Student: The target is an RNA polymerase sigma factor from Lachnospiraceae, possibly just one domain of it: MAEEEKLLMRLKNRKRNAIDEAIEVYTPYLSTVLYNMLGNRLPKEDIEEILSDVFVTLWKNADTIDLEKGTLRAYLAAVARNFALKN

The starting binder is a 120-residue nanobody: QVKLQQSGGGLVQPGGSLRLSCAASESSILILKMGWYRQAPGNQRELVATISIFGSTNYADSVKGRFTISRDNAKNTVYLQMNNLEPGDTAVYYCNLRGLLQSSDDDEYWGQGTQVTVSS

This is the structural model for those sequences.
Amino acid sequence: MAEEEKLLMRLKNRKRNAIDEAIEVYTPYLSTVLYNMLGNRLPKEDIEEILSDVFVTLWKNADTIDLEKGTLRAYLAAVARNFALKN
Amino acid sequence: QVKLQQSGGGLVQPGGSLRLSCAASESSILILKMGWYRQAPGNQRELVATISIFGSTNYADSVKGRFTISRDNAKNTVYLQMNNLEPGDTAVYYCNLRGLLQSSDDDEYWGQGTQVTVSS
Repeated sequence: MAEEEKLLMRLKNRKRNAIDEAIEVYTPYLSTVLYNMLGNRLPKEDIEEILSDVFVTLWKNADTIDLEKGTLRAYLAAVARNFALKN
Repeated sequence: QVKLQQSGGGLVQPGGSLRLSCAASESSILILKMGWYRQAPGNQRELVATISIFGSTNYADSVKGRFTISRDNAKNTVYLQMNNLEPGDTAVYYCNLRGLLQSSDDDEYWGQGTQVTVSS
């Protein structure tokens, strides 16, 4: 998606507030993914820490993300599912 | 290096209001949590309020219902609206930020402090 390409490029270029935009855009979706997997097993505070870890991962690894292999949304969902499975 | 610039504060009568502001200088930072602490003479620094990366807030019991923390992500700024101030709120207020620069582990940063005095 062109919007995801622009956002990822801004993250790679350390543009002001790019990470805050990513959080705003993807938190509703990623929250749904995590609550669907963990909502019966973990309290809200623990799920929010996992969600925070997803964005830390994005922040630290933006340079390595390749949108020719998939969407940014799919990448973040995979990261979220991986963190959830370790719980 | 992240620098936190605080503004606001001052002298106010009991029952009055003040609004504190704290802006982070660094634009390339993942902000995990921001908050306000205060320290009165002879006391340890105590938590007043925090706001998480997702907007969840936490307040000290002594300020619940009177203080409101909020955040403007576009400006990397946190605010503390202080209503119905009491003499016991007199302290130096410190802004706090936990976050990551691109190449660092998370770290904690403090503002310079702002005096709030509630007196008749």

With each chain numbered sequentially, rather than by an antibody scheme, how does it sit?

Tutor: Every structure and outcome here comes from computation, and nothing is measured. The nanobody lies against a mostly helical surface. In CDR1, S27 rests on target R16, S28 hydrogen-bonds to the backbone of target R14, and L30 covers target I19, V56 and W59. In CDR2, I53 and F54 meet the patch around target I23, while S56 hydrogen-bonds to target E48. Framework N73 touches target D20. In CDR3, L100 lies on target V56, Q102 leans on target R14, and D105 forms a salt bridge with target K60.

Student: The first design combines I29Y and I53M. I29 only grazes target I19 and W59, while I53 rests on target I23. How would you characterise the impact on the bound state?

Tutor: It is predicted to be stabilised, so this becomes the reference, the best design so far, on which further substitutions are made. Y29 lies against target R16, and M53 reaches target S52 as well as I23. Binder S52 and S56 gain hydrogen bonds to target E48 and K44, respectively. The longer side chains probably fill the interface better, though their contributions cannot be separated.

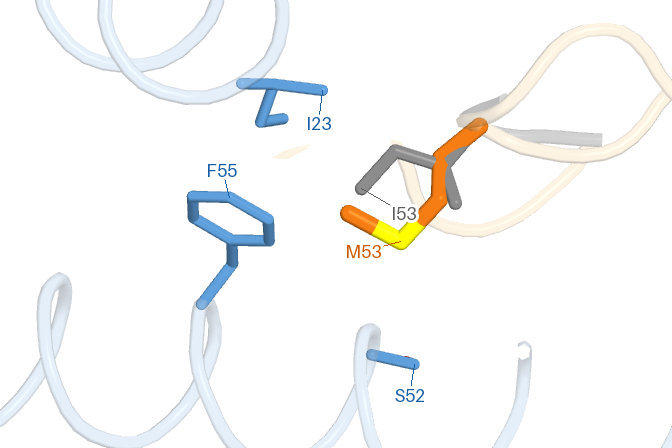
I53M near target I23, S52 and F55, with the old side chain gray, the new one orange and target residues blue. Each close-up shows one of several predicted models, with close polar atoms joined by dashes; only those that persist from model to model count as bonds in the text.

Student: Suppose S28G and L101M were present. S28 touches target R14 and bonds to its backbone, while L101 skims target W59. Would this become a poorer binder?

Tutor: No, it is predicted to be about as good, and the reference stays. Both new residues merely brush W59. Glycine gives up the R14 bond, which suggests that bond is dispensable here.

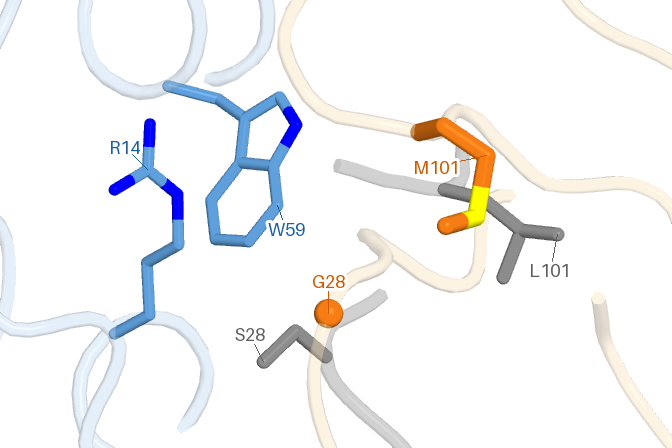
S28G and L101M with target R14 and W59.

Student: F54 spreads over target I23, T27, E48, L51, S52 and F55, and Q102 leans on target R14. Following F54I and Q102E, how does the binder compare with the reference?

Tutor: It is predicted to bind comparably, and neither substitution is kept. I54 retains E48, L51 and F55, E102 hardly reaches R14, and hydrogen bonds from binder S28, S52 and S56 disappear. A smaller hydrophobe may suffice at 54, but the contacts don't explain why these losses cost so little.

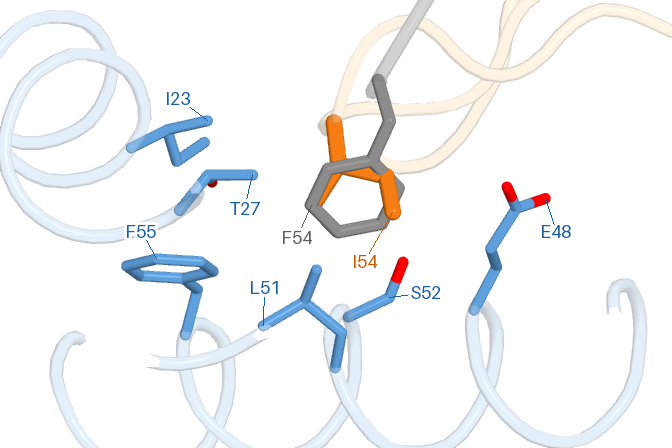
F54I among target I23, T27, E48, L51, S52 and F55.

Student: Binder S52 hydrogen-bonds to target E48, and R98 in CDR3 has no lasting target contact. In what direction, if any, would S52N with R98Y move binding?

Tutor: Upward, by prediction, and both enter the reference. N52 keeps the E48 bond, Y98 makes no stable contact either, and framework R71 gains a salt bridge to target D20. The amide may suit the carboxylate better, or tyrosine may help shape CDR3; either could be responsible.

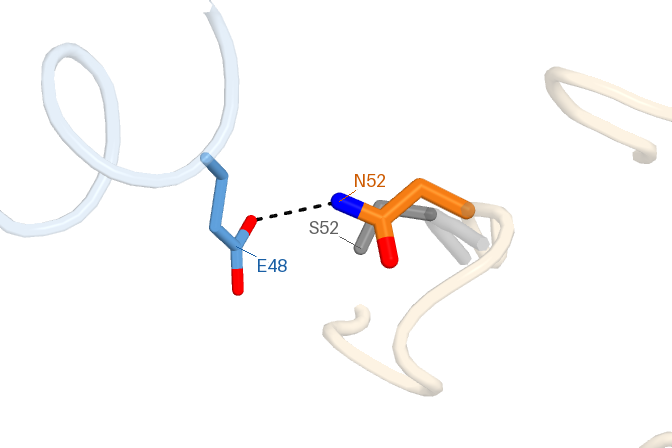
Binder substitution S52N beside target E48.

Student: Does S28Y with N52S leave affinity intact? S28 bonds to the backbone of target R14, and N52 to target E48.

Tutor: No, predicted affinity drops. Y28 bonds to the backbone of target L11 and lies against R14, K15 and W59, but the restored serine scarcely touches E48. The links from binder S56 to target K44 and binder R71 to target D20 also go. The new CDR1 contacts apparently fail to make up for those polar losses.

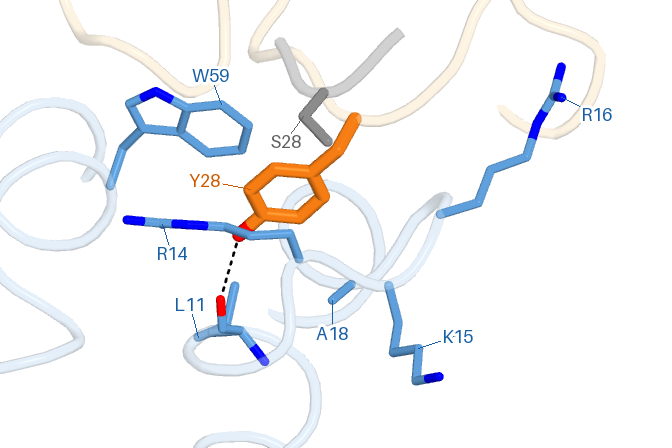
S28Y with target L11, R14, K15, R16, A18 and W59.

Student: F54 covers the patch around target L51, and S56 hydrogen-bonds to target K44 and E48. Hypothetically, would F54R with S56W make binding worse or better?

Tutor: Far worse in the prediction, with no reliable placement of the binder, so I cannot describe new contacts. Putting a charge on a largely hydrophobic patch and replacing a small hydroxyl with a bulky indole are both plausible causes.

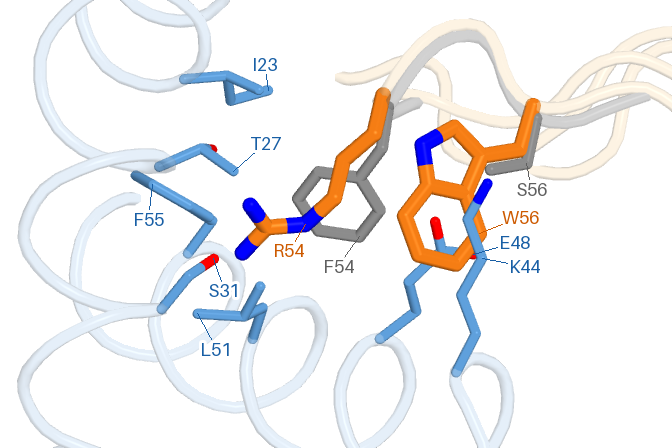
F54R and S56W laid onto the earlier design's pose, near target I23, T27, K44, E48, L51 and F55.

Student: S28 bonds to the backbone of target R14, and Q102 rests against that arginine. What would S28M with Q102W do to the bound state?

Tutor: It is predicted to be destabilised. W102 contacts target R14 and W59, but M28 finds no lasting partner, and the binder's links to target K44 and D20 are lost. Added bulk at this end may disturb the fit elsewhere.

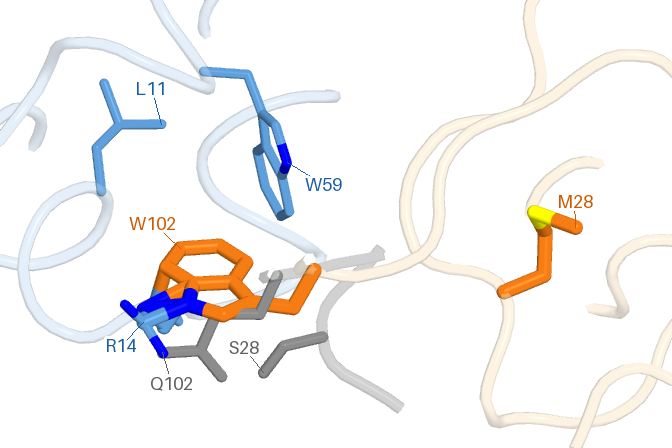
Q102W and S28M with target L11, R14 and W59.

Student: Suppose S28Q and N52H were present, replacing the residues that bond to target R14 and E48. Would the binder be poorer?

Tutor: Yes, much poorer, by prediction. Q28 preserves the R14 backbone bond, whereas H52 has no steady partner, and the links to target K44 and D20 go again. That casts suspicion on histidine, whose ring may fit badly beside E48, although it is not tested alone.

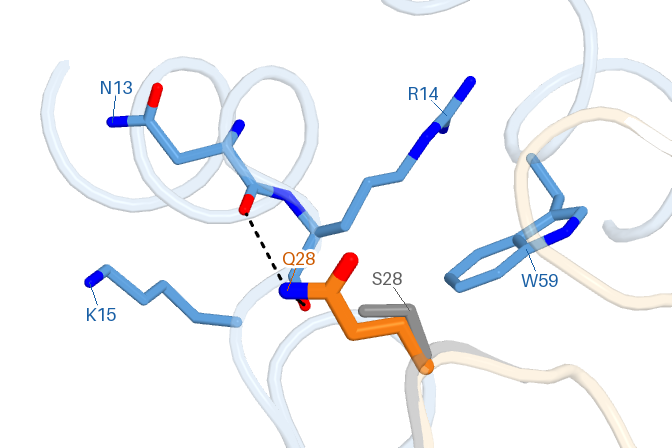
S28Q with target N13, R14, K15 and W59.

Student: L30 covers target I19, V56 and W59, while L101 skims W59. Following L30Y and L101T, how does binding compare with the reference?

Tutor: It is predicted to be better, and both are carried forward. The pose shifts: Y30 lies on target I19, D20 and I23, T101 makes a backbone hydrogen bond to W59, and binder D106 gains a salt bridge to target K60. Binder M53 leaves target F55, and F54 leaves target I23 and T27. Tyrosine's ring and polar tip plausibly suit this mixed surface, but the gain may belong to the whole rearrangement.

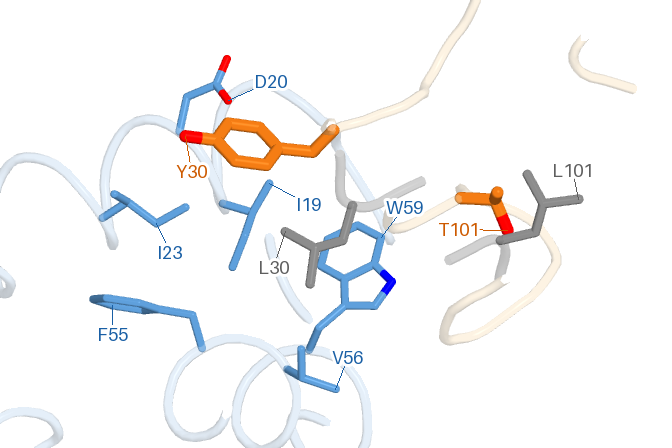
L30Y and L101T with target I19, D20, I23, F55, V56 and W59.

Student: In this reference, K33 forms a salt bridge with target E49, and T57 grazes target E45. Which way, if any, would K33R with T57L move binding?

Tutor: Predicted binding stays put, as does the reference. R33 keeps the bridge, so either positive side chain seems to serve, and L57 remains peripheral. Some packing gained elsewhere may offset the loss of binder D106's bridge to target K60.

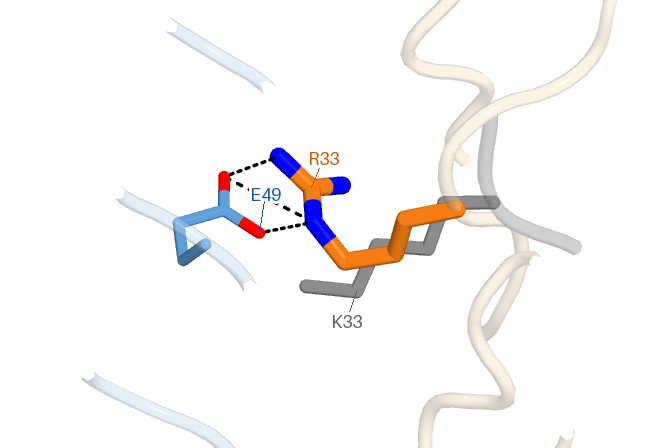
K33R beside target E49.

Student: Y29 now makes a backbone hydrogen bond to target R16, and Q102 bonds to the backbone of target R14. Does Y29I with Q102R leave affinity intact?

Tutor: No, predicted affinity falls sharply. I29 keeps the backbone bond, while R102 rests against R14 without glutamine's hydrogen bond. Two neighbouring arginines may repel, and losing the tyrosine ring may add to the cost.

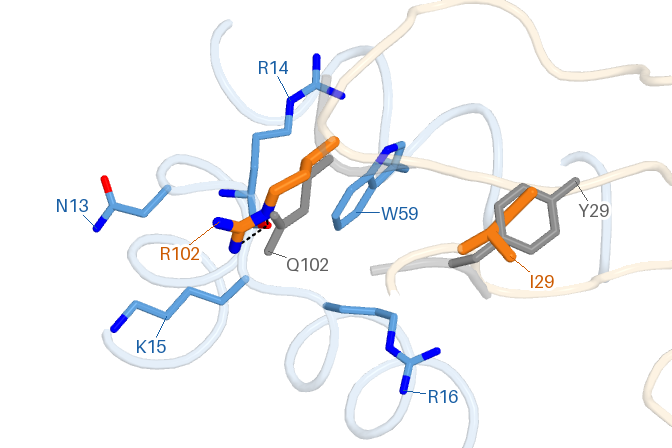
Q102R and Y29I with target N13, R14, K15, R16 and W59.

Student: T101 bonds through its backbone to target W59, and Q102 holds the backbone of target R14. Would T101V with Q102D make binding worse or better?

Tutor: Much worse, the prediction says. V101 only brushes W59, and D102 lies against W59 instead of bonding to R14. Binder D106 also loses target K60. Valine has the same backbone atoms as threonine, so the missing bond suggests that CDR3 sits differently.

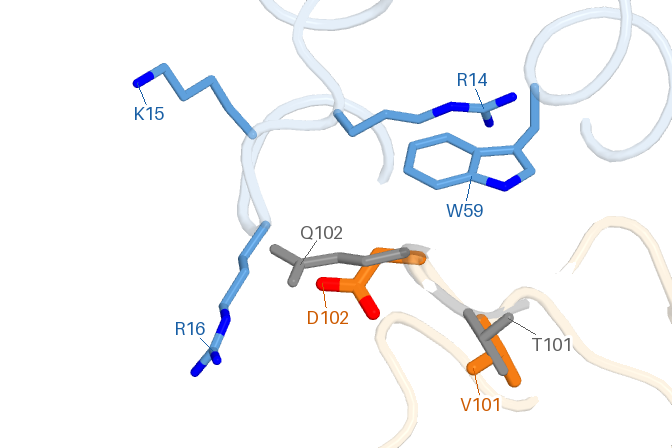
Q102D and T101V with target R14, K15, R16 and W59.

Student: M53 touches target I23 and S52, and D106 pairs with target K60. How would you characterise the impact of M53I with D106L on the bound state?

Tutor: It is predicted to be strongly destabilised, and no trustworthy pose emerges. Leucine cannot form the salt bridge, and isoleucine has less reach than methionine. Yet the starting design has I53, and the K33R design loses that bridge at little cost, so the combination or the shifted pose may matter.

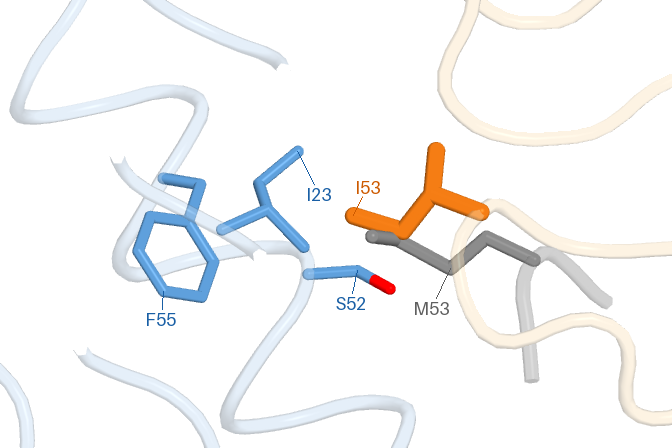
M53I near target I23, S52 and F55.

Student: N52 bonds to target E48. D105 forms a salt bridge with target R14, makes a backbone bond to W59 and touches K60. Suppose N52Y and D105E were present: would the binder be poorer?

Tutor: Yes, far poorer by prediction, and its position is uncertain. Tyrosine may be too large beside E48, echoing the histidine design. Glutamate preserves the charge at 105, but its extra carbon could misalign several contacts at once.

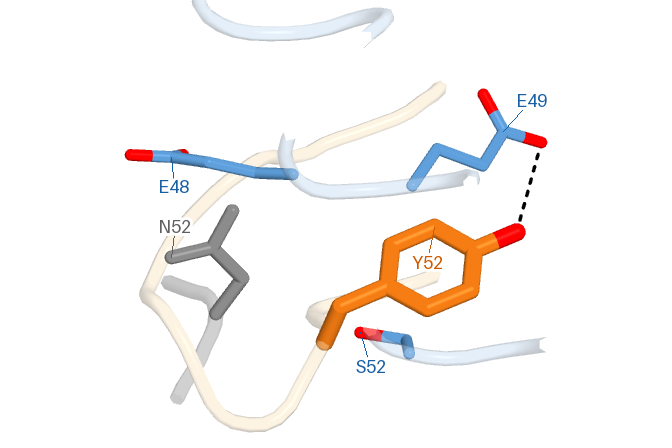
N52Y near target E48, E49 and S52.

Student: Y29 has its backbone bond to target R16, and F54 now rests on target E48 and L51. Following Y29H and F54W, how does binding compare with the reference?

Tutor: It is predicted to be far worse. H29 has no persistent contact, while W54 touches the same two residues as phenylalanine. Binder M53 loses target S52, and D106 loses target K60, though Y98 gains a bond to target D53. The larger ring may displace its neighbours while CDR1 loses a foothold.

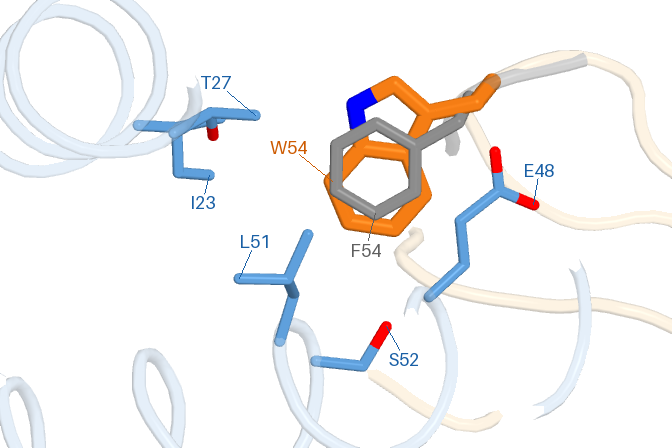
F54W with target I23, T27, E48, L51 and S52.

Student: S27 and Y29 both make backbone hydrogen bonds to target R16. In what direction, if any, would S27N with Y29F move binding?

Tutor: Downward, in the prediction. N27 has no stable contact, and F29 lies against target R16 and W59 without the bond. These modest side-chain changes may alter how the loop presents its backbone.

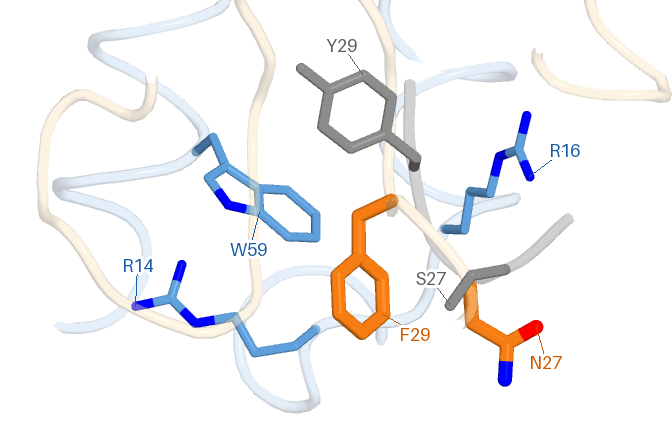
Y29F and S27N with target R14, R16 and W59.

Student: S28 lightly touches target R16, next to Y29's backbone bond. Does S28D with Y29R leave affinity intact?

Tutor: No, predicted affinity drops steeply, and the binder cannot be placed with confidence. An arginine near target R14 and R16 could be repelled, or two new charges could reshape CDR1; without a pose, both are conjecture.

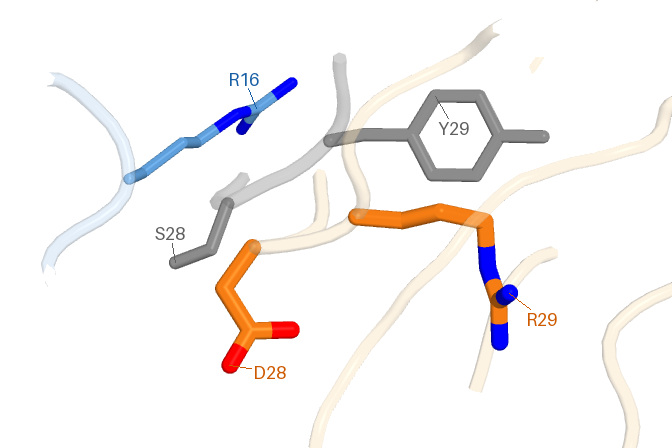
Y29R and S28D beside target R16.

Student: Which design comes out best overall?

Tutor: The one carrying I29Y, L30Y, S52N, I53M, R98Y and L101T. It is predicted to bind far better than the start, with a confidently modelled interface: QVKLQQSGGGLVQPGGSLRLSCAASESSYYILKMGWYRQAPGNQRELVATINMFGSTNYADSVKGRFTISRDNAKNTVYLQMNNLEPGDTAVYYCNLYGLTQSSDDDEYWGQGTQVTVSS

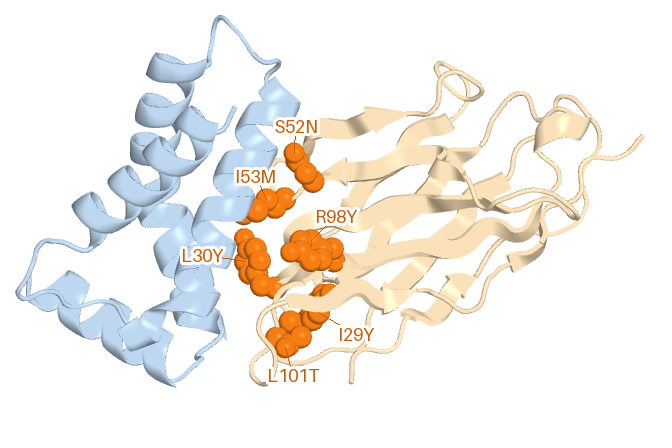
The whole final complex, with the target pale blue, the binder pale orange and side chains that differ from the start as orange spheres.

Student: So what does this target want from a binder?

Tutor: The predictions favor a hydrophobic centre with well-placed polar contacts around it. Binder Y30, M53, F54 and L100 supply the centre, covering target I19, I23, L51, V56 and W59. Facing the acidic stretch, they favor compact hydrogen-bond donors, N52 and S56, for target E48, and lysine or arginine at 33 for target E49.

At the basic end, they favor S27 and Y29, whose backbones hold target R16, T101 beside target W59, Q102 for the backbone of target R14, and aspartates at 105 and 106 for target R14 and K60.

They argue against rings at binder positions 52 and 56, arginine or tryptophan at 54, bulk at 28, and arginine at 29 or 102. Every design that replaces Y29 is predicted to bind worse. Since all substitutions come in pairs, each single-position preference remains an inference.